The target was a bacterial SnoaL-like domain-containing protein, and the sequence used may cover only one of its domains.

Target sequence: MESTNIIEQYLKALEVGSYEEMMKLFTSDAIIHSPLYGEVKASKFYEDLFADTSESKITLLNIFKGEDDFTGAGHFRYDWKMADGTPVSFECVDVFKFSEDNLINKLTIIYDTAGTRPAFEKMKS

The site spanned helical segments, the edge of a strand and adjoining loops, and it mixed acidic side chains with hydrophobic ones. The binder was a 126-residue nanobody, numbered here sequentially and not by an antibody scheme.

Starting nanobody: QVQLVESGGGLVQAGGSLRLSCAASGRVSIIKSVGWFRQAPGKEREIVGAISLGDGSTYYADSVRGRVTISRDYAQNTVYLQMNSLKPEDTAVYYCAAAFRANLDNLIRGLGYAYWGQGTQVTVSS

In silico complex, binder last:
Amino acid sequence: MESTNIIEQYLKALEVGSYEEMMKLFTSDAIIHSPLYGEVKASKFYEDLFADTSESKITLLNIFKGEDDFTGAGHFRYDWKMADGTPVSFECVDVFKFSEDNLINKLTIIYDTAGTRPAFEKMKS
Amino acid sequence: QVQLVESGGGLVQAGGSLRLSCAASGRVSIIKSVGWFRQAPGKEREIVGAISLGDGSTYYADSVRGRVTISRDYAQNTVYLQMNSLKPEDTAVYYCAAAFRANLDNLIRGLGYAYWGQGTQVTVSS
Repeated sequence: MESTNIIEQYLKALEVGSYEEMMKLFTSDAIIHSPLYGEVKASKFYEDLFADTSESKITLLNIFKGEDDFTGAGHFRYDWKMADGTPVSFECVDVFKFSEDNLINKLTIIYDTAGTRPAFEKMKS
Repeated sequence: QVQLVESGGGLVQAGGSLRLSCAASGRVSIIKSVGWFRQAPGKEREIVGAISLGDGSTYYADSVRGRVTISRDYAQNTVYLQMNSLKPEDTAVYYCAAAFRANLDNLIRGLGYAYWGQGTQVTVSS
């Protein structure tokens, strides 16, 4: 229940683009593993992601609990409109590692980059 | 990182006018919209209005519609809140906030802001 609530709060913050609400969910040293952005601190990742995004729509598909109390996953569709207006859509699985204080300490983002990478590289060129 | 600093608050008689400024510094190019909020003592923070920095579209709350105007100065990275016909109920601390999104739909509800200023006091005497 508690990890499910955190994952739902995370997806809401991602959809709305609320940096303030997003940072409340992470430990100060949290690391994001992103296919497009690499391994970076959560504070920098979400600043960069939100700056590169004009619109997000999130459709939650399922939430999973890991075998231990500190791991969970969210399966969702992400309809991402980049800052230049380019729309891409993909199904994503985020794997969460939680601290003892129920904050996200590590987030691994897993999806097929075939559509997103070319669009992202074009926006950055 | 972006820093926001409000200025222009003060004491004004009812019926008067004030122009508040929200000056942005740092990585200002990532900001796509700015909202103005106010919070009176003992009350929840409420939106006054917002502006999309791309196309200049604006929103104004019903409580201030017709009395306020939001504008911007690209050269100085500053957004203004012009308030006219001020009333004692406009007394509050006024805050600006900046967001990554140009679309105002969630911003009107106070959601999606990344950076907040520390606020400037506006006091309207009867």

In the starting model, the nanobody's CDR3 loop set Phe100 against the target's Tyr19, Glu47, Phe50 and Ala51, while CDR1 reached the acidic pair Glu47 and Asp48. This design was the first baseline, and any mutant that improved on the baseline replaced it. All structures and binding effects described here were predicted by computation, not measured.

## Mutant 1: position 100

Mutating phenylalanine 100 to asparagine in CDR3 weakened the modelled interaction. The phenyl ring had packed against the target's Tyr19, Glu47, Phe50 and Ala51, and the mutant had no reliable pose. A short, polar amide was probably a poor replacement on this largely hydrophobic patch.

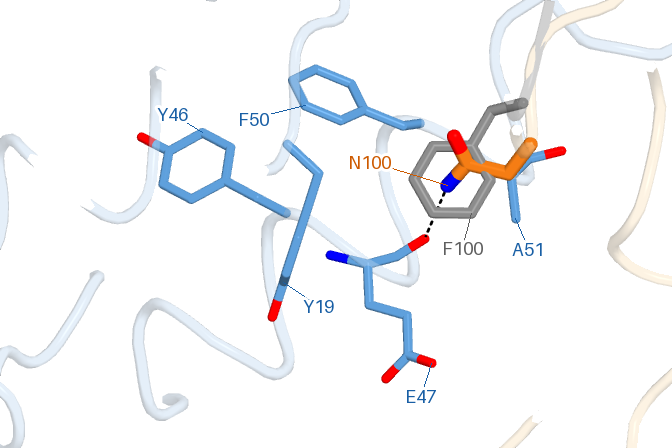
Phenylalanine 100 to asparagine beside target Tyr19, Glu47, Phe50 and Ala51, with the old side chain gray, the new one orange and target residues blue. The close-ups each come from a single predicted structure, whose polar contacts are dashed; a bond that most other predictions lack is treated as absent in the text.

## Mutant 2: position 100

The modelled interaction was also weaker with phenylalanine 100 to glycine, and the binder could not be placed with confidence. Glycine has no side chain to cover the target's Tyr19 and Phe50, and it may also have loosened the loop.

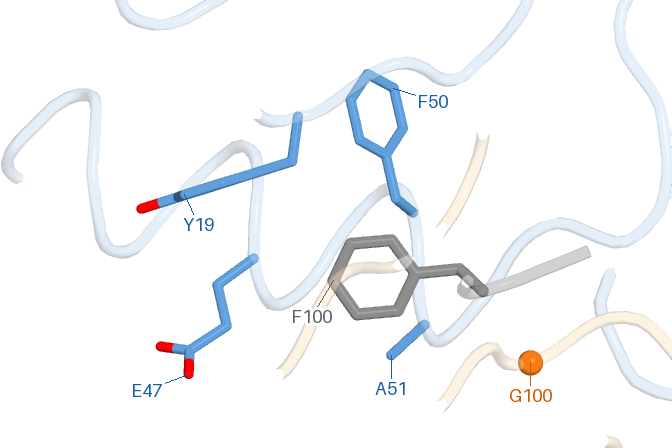
Phenylalanine 100 to glycine, with target Tyr19, Glu47, Phe50 and Ala51.

## Mutant 3: positions 27 and 106

Arginine 27 to tyrosine in CDR1, combined with asparagine 106 to methionine in CDR3, gave a weaker modelled interaction. Arg27 had formed salt bridges with the target's Glu47 and Asp48, and Asn106 had rested on its Val16. No dependable pose emerged. Losing a positive charge beside two carboxylates was a plausible cause, but the two mutations were not tested apart.

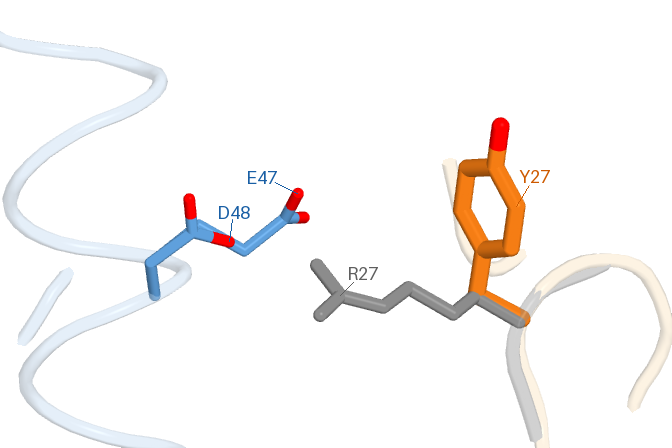
Arginine 27 to tyrosine, laid onto the baseline pose, with target Glu47 and Asp48.

## Mutant 4: positions 100 and 112

With phenylalanine 100 to tryptophan and glycine 112 to alanine, the modelled interaction weakened. Gly112, in CDR3, had only grazed the target's Gly17 and Ser18. Both mutations added bulk near the target, so either might have caused crowding, though the pose was too uncertain to show it.

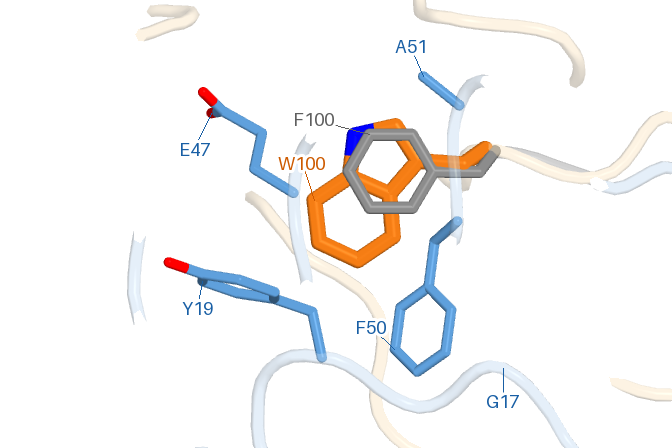
Phenylalanine 100 to tryptophan, laid onto the baseline pose, with target Tyr19, Glu47, Phe50 and Ala51.

## Mutant 5: positions 100 and 101

Pairing phenylalanine 100 to tyrosine with arginine 101 to histidine made the modelled interaction weaker. Arg101 had hydrogen-bonded to the target's Ser56 and to the backbone of its Glu15. Histidine is shorter and mostly uncharged, while tyrosine brought a hydroxyl to the hydrophobic patch. Without a reliable pose or separate mutants, neither could be singled out.

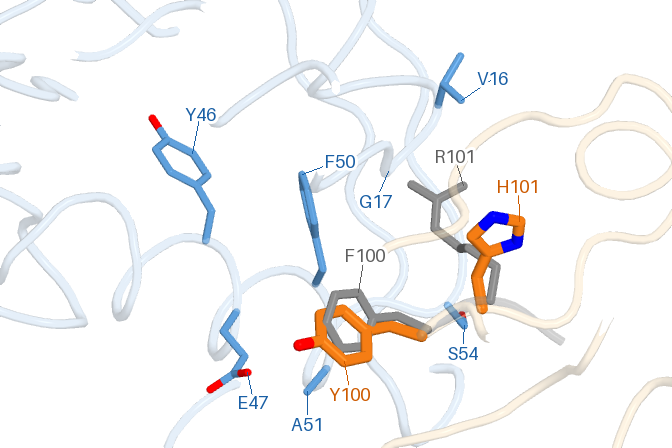
Phenylalanine 100 to tyrosine and arginine 101 to histidine, laid onto the baseline pose, with target Val16, Glu47, Phe50 and Ser54.

## Mutant 6: positions 106 and 111

Asparagine 106 to tyrosine, together with leucine 111 to glutamine, strengthened the modelled interaction. Like the asparagine, Tyr106 packed on the target's Val16, and its ring presumably offered that nonpolar side chain a better surface. Leu111 had made no consistent contact, whereas Gln111 brushed Val16. Their separate contributions were unresolved, and both CDR3 mutations entered the baseline.

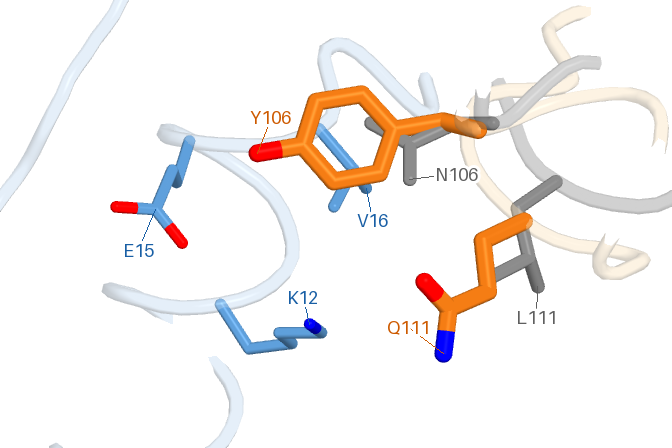
Asparagine 106 to tyrosine and leucine 111 to glutamine, with target Lys12, Glu15 and Val16.

## Mutant 7: position 113

The single CDR3 mutation tyrosine 113 to isoleucine made the modelled interaction much stronger. Tyr113 had only skimmed the target's Tyr19 and Glu20, but Ile113 formed backbone-to-backbone hydrogen bonds with both. The binder's neighbouring Ala114 lost its packing on Tyr19. Because the new bonds came from the main chain, the smaller, beta-branched residue probably helped by letting the loop settle into a suitable geometry. This mutant became the baseline.

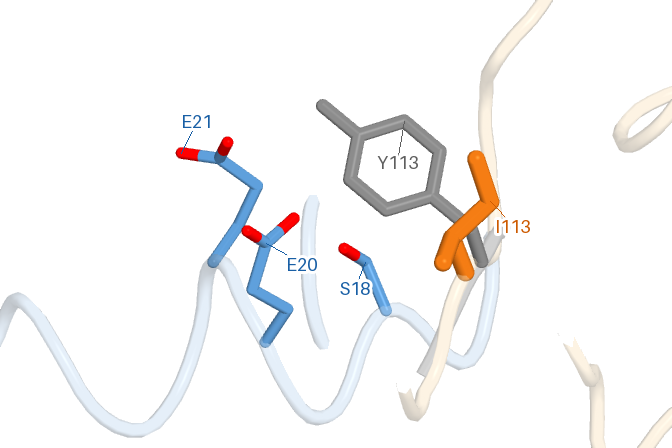
Tyrosine 113 to isoleucine, with target Ser18, Glu20 and Glu21.

## Mutant 8: positions 30 and 112

A much weaker modelled interaction followed isoleucine 30 to leucine in CDR1 plus glycine 112 to leucine. Ile30 had packed on the target's Glu47 and Ala51, and Gly112 had lightly touched its Val16, Gly17 and Ser18. The mutant found no convincing pose. Position 112 underwent the larger change and may have lacked room, although the pairing left this unproven.

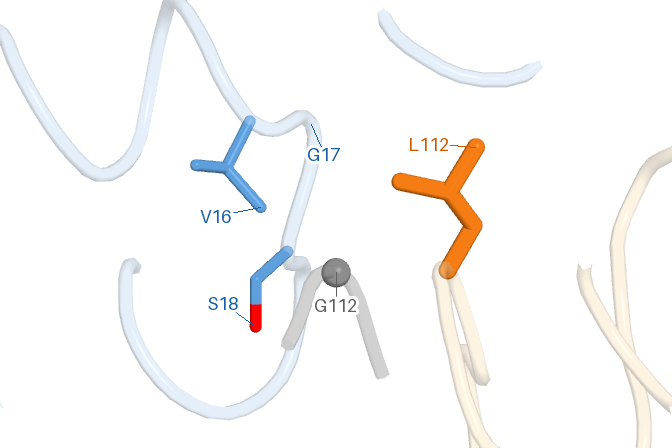
Glycine 112 to leucine, with target Val16, Gly17 and Ser18.

## Mutant 9: positions 52 and 112

Serine 52 to asparagine in CDR2, made with glycine 112 to alanine, weakened the modelled interaction. Neither residue at binder position 52 engaged the target consistently, and Ala112 kept glycine's faint contacts with target Val16, Gly17 and Ser18. The contacts did not explain the decline.

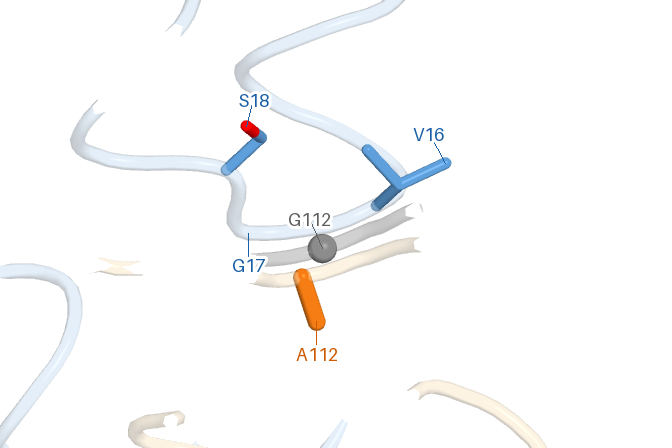
Glycine 112 to alanine, with target Val16, Gly17 and Ser18.

## Mutant 10: positions 101 and 112

The modelled interaction became far weaker with arginine 101 to lysine and glycine 112 to alanine. In the baseline, Arg101 bonded to the target's Glu15 backbone and packed on its Glu55. Lys101 bonded instead to the backbone of target Ser54, and Ala112 pressed on target Val16.

Elsewhere, Tyr106 lost its packing on Val16, Ile113 lost its backbone bond to Tyr19, and Arg27 came near the target's like-charged Lys44. Lysine kept the charge but lacked arginine's broad hydrogen-bonding group, and the new methyl may have displaced the loop. Either could have contributed.

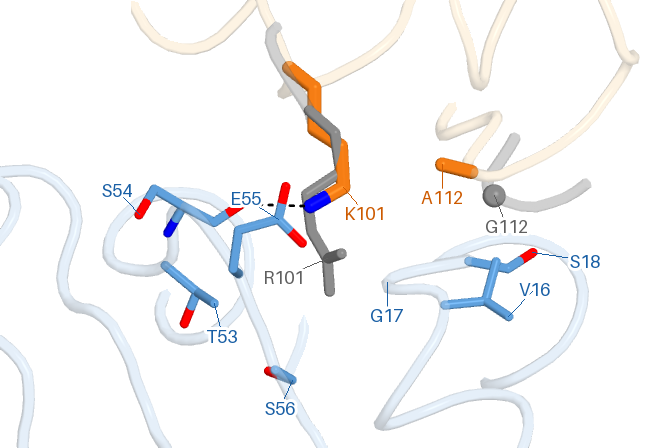
Arginine 101 to lysine and glycine 112 to alanine, with target Val16, Ser54, Glu55 and Ser56.

## Mutant 11: positions 112 and 115

Combining glycine 112 to alanine with tyrosine 115 to asparagine left the modelled interaction weaker. Tyr115, in CDR3, had packed on the target's Tyr19 and hydrogen-bonded to its Glu47. The shorter Asn115 did neither, while Ala112 gained backbone hydrogen bonds to target Val16 and Ser18.

Phe100 traded its contact with target Glu47 for one with Ala51, Gln111 replaced Tyr106 on Val16, and Ile113 lost its bond to Glu20. The new contacts apparently did not make up for those lost.

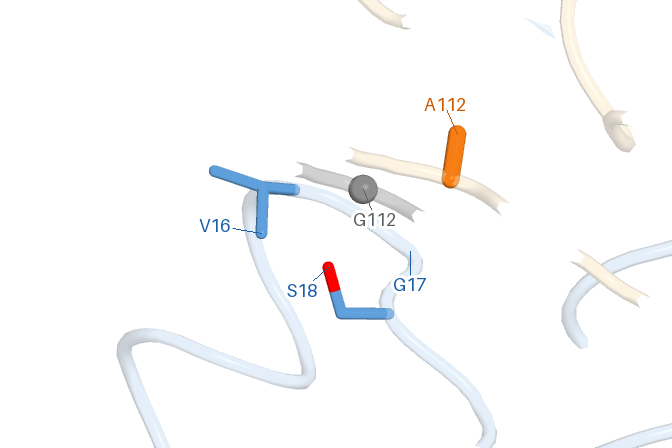
Glycine 112 to alanine, with target Val16, Gly17 and Ser18.

## Mutant 12: position 100

On its own, phenylalanine 100 to tryptophan greatly weakened the modelled interaction. The baseline ring lay against the target's Tyr19, Glu47 and Phe50, whereas the mutant had no trustworthy pose. Since smaller residues had also fared poorly, the patch seemed to need a ring of about phenylalanine's size and shape.

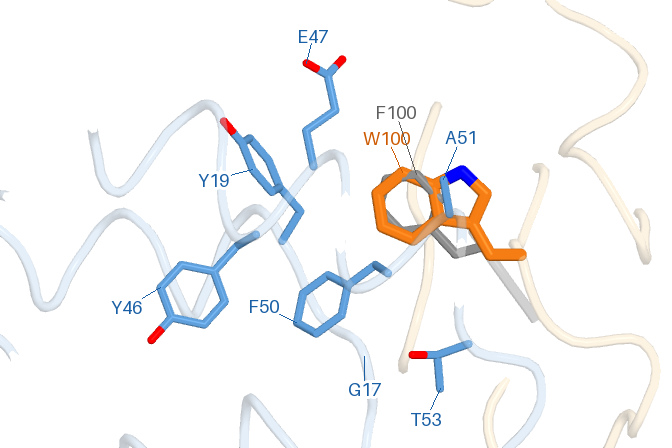
Phenylalanine 100 to tryptophan, with target Tyr19, Glu47, Phe50 and Ala51.

## Mutant 13: positions 30 and 111

Isoleucine 30 to leucine, with glutamine 111 to leucine, produced a weaker modelled interaction. Leu30 still packed on the target's Glu47 and Ala51, and neither Gln111 nor Leu111 held a steady contact in this comparison. However, Phe100 lost its packing on Glu47, Ile113 lost its bond to Tyr19, and Arg27 approached target Lys44. This suggested a small change in seating, which could not be traced to one mutation.

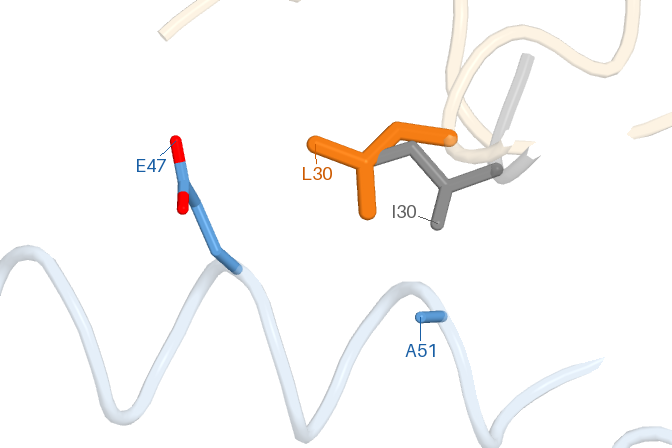
Isoleucine 30 to leucine, with target Glu47 and Ala51.

## Mutant 14: positions 101 and 106

Arginine 101 to asparagine and tyrosine 106 to tryptophan together left the modelled interaction essentially unchanged. The pose nevertheless shifted. Asn101 gave up arginine's contacts with target Glu15 and Glu55, packing on Ala51 and bonding to the backbones of Ala51 and Thr53. Trp106 spread beyond the target's Val16 to Gly17, Phe50, Thr53, Ser54 and Glu55.

The binder's Asn103 and Arg109 gained bonds to the backbones of target Ala83 and Ser54, respectively, and Phe100 added packing on Ala51. Meanwhile, Gln1 lost its bond to target Glu47, Arg27 its salt bridge to Asp48, and Ile30 its contact with Ala51. Gains in CDR3 appeared to offset these losses, and the baseline was retained.

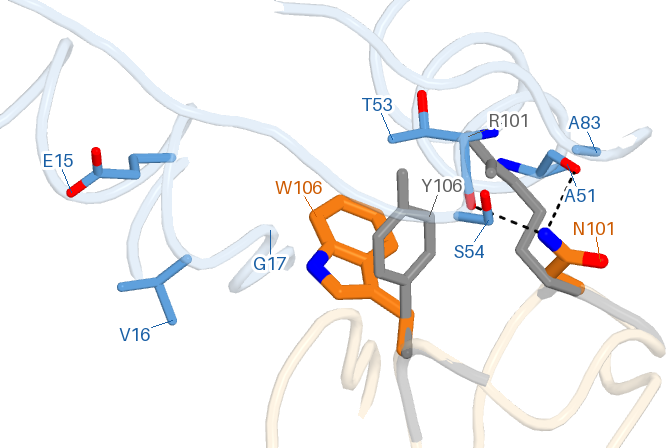
Tyrosine 106 to tryptophan and arginine 101 to asparagine, with the baseline binder laid onto the new pose beside target Val16, Ala51, Thr53 and Ser54.

## Mutant 15: position 106

Tyrosine 106 to glutamine sharply weakened the modelled interaction. Where the ring had packed on the target's Val16, the flexible amide made only a glancing contact. This single mutation isolated the value of Tyr106 and suggested that Val16 was better served by a broad nonpolar face.

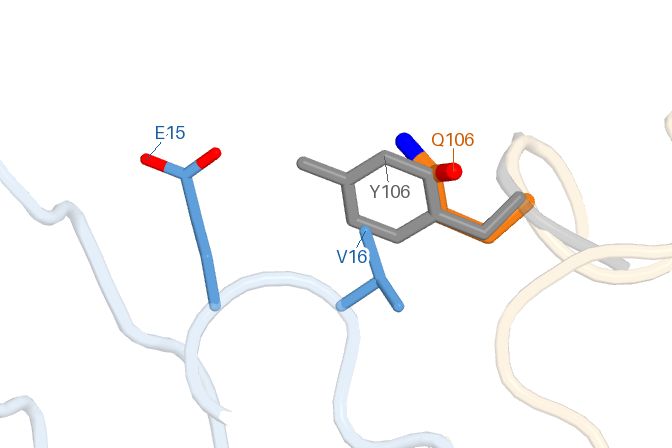
Tyrosine 106 to glutamine, with target Glu15 and Val16.

## Mutant 16: positions 112 and 115

The mutant carrying glycine 112 to lysine and tyrosine 115 to glutamine had a far weaker modelled interaction. Its pose was unreliable. A long, charged side chain may not have fitted beside the target's Val16, Gly17 and Ser18, and glutamine removed the ring and hydroxyl that had engaged Tyr19 and Glu47.

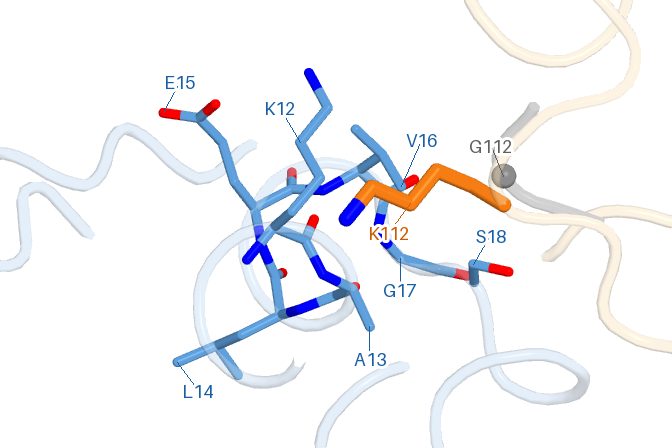
Glycine 112 to lysine, laid onto the baseline pose, with target Val16, Gly17 and Ser18.

## Mutant 17: positions 106 and 113

Tyrosine 106 to threonine plus isoleucine 113 to threonine weakened the modelled interaction considerably. Thr113, also beta-branched, kept both backbone bonds to the target's Tyr19 and Glu20 and added a hydrogen bond to Glu20. Thr106 scarcely reached target Val16. Given the glutamine result, losing the ring was the likelier cause, although a cost from Thr113 could not be excluded.

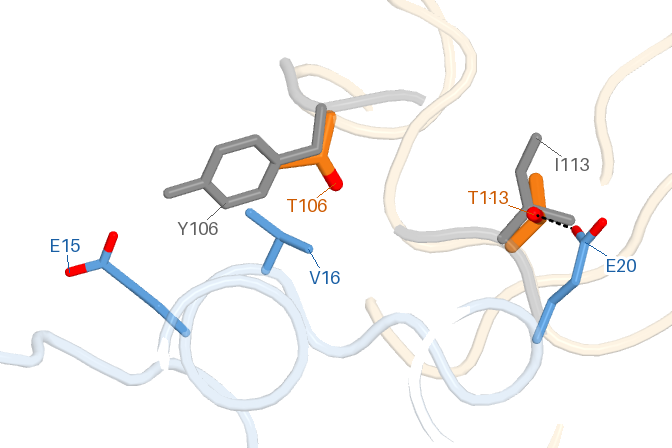
Isoleucine 113 to threonine and tyrosine 106 to threonine, with target Glu15, Val16 and Glu20.

## Mutant 18: position 114

After alanine 114 to arginine in CDR3, the modelled interaction was much weaker. Ala114 had made light contact with the target's Tyr19 and Glu20, and the mutant could not be positioned confidently. Although Glu20 offered an opposite charge, arginine was probably too large to sit next to the backbone bonds of Ile113.

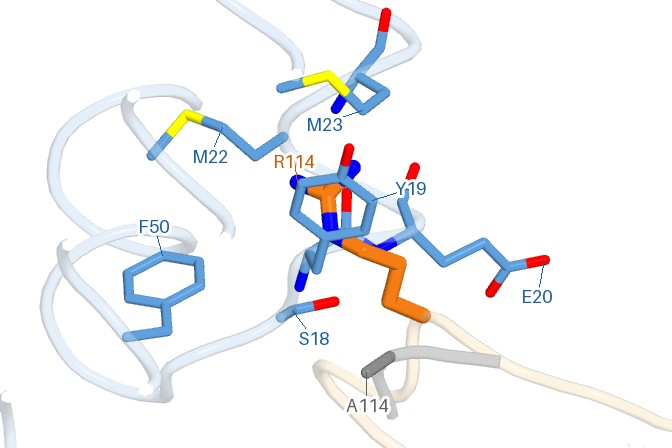
Alanine 114 to arginine, laid onto the baseline pose, with target Tyr19, Glu20, Met23 and Phe50.

## The resulting design and the target's preferences

The best design was mutant 7, which carried asparagine 106 to tyrosine, leucine 111 to glutamine and tyrosine 113 to isoleucine. Its modelled interaction was far stronger than that of the starting nanobody, and its interface was predicted with confidence.

Final nanobody: QVQLVESGGGLVQAGGSLRLSCAASGRVSIIKSVGWFRQAPGKEREIVGAISLGDGSTYYADSVRGRVTISRDYAQNTVYLQMNSLKPEDTAVYYCAAAFRANLDYLIRGQGIAYWGQGTQVTVSS

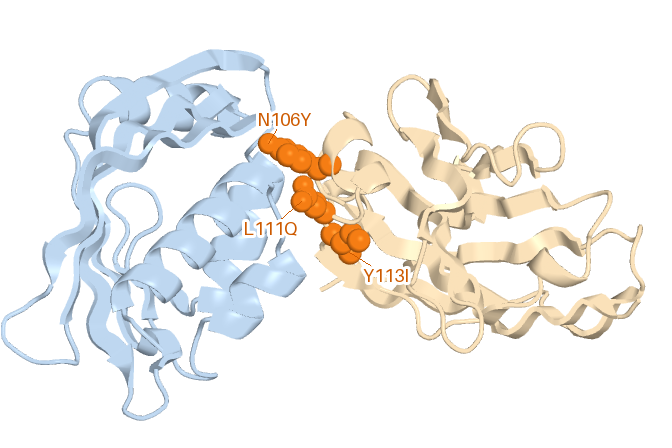
The final complex, with the target pale blue, the binder pale orange and the side chains that differ from the start as orange spheres.

The predictions favored a CDR3 that combined aromatic packing with main-chain hydrogen bonds. Single mutations gave the firmest support to phenylalanine at 100 against the target's Tyr19, Glu47 and Phe50, tyrosine at 106 on its Val16, and isoleucine at 113, whose backbone paired with Tyr19 and Glu20.

Paired mutations gave looser support to Arg27 at the target's Glu47 and Asp48, Ile30 on Glu47 and Ala51, Arg101 at the Glu15 backbone and Glu55, and Tyr115 spanning Tyr19 and Glu47. The binder's framework residues Gln1 and Trp116 contacted Glu47 and Glu20, respectively, but were never varied.

The predictions disfavored smaller or larger residues at binder position 100, ringless polar residues at 106 and arginine at 114. Every mutant that replaced Gly112 was also predicted to bind more weakly, though each carried a second mutation. Overall, the models favored well-fitted rings on the target's hydrophobic surfaces and small residues at 112 and 114, flanking the backbone bonds of Ile113.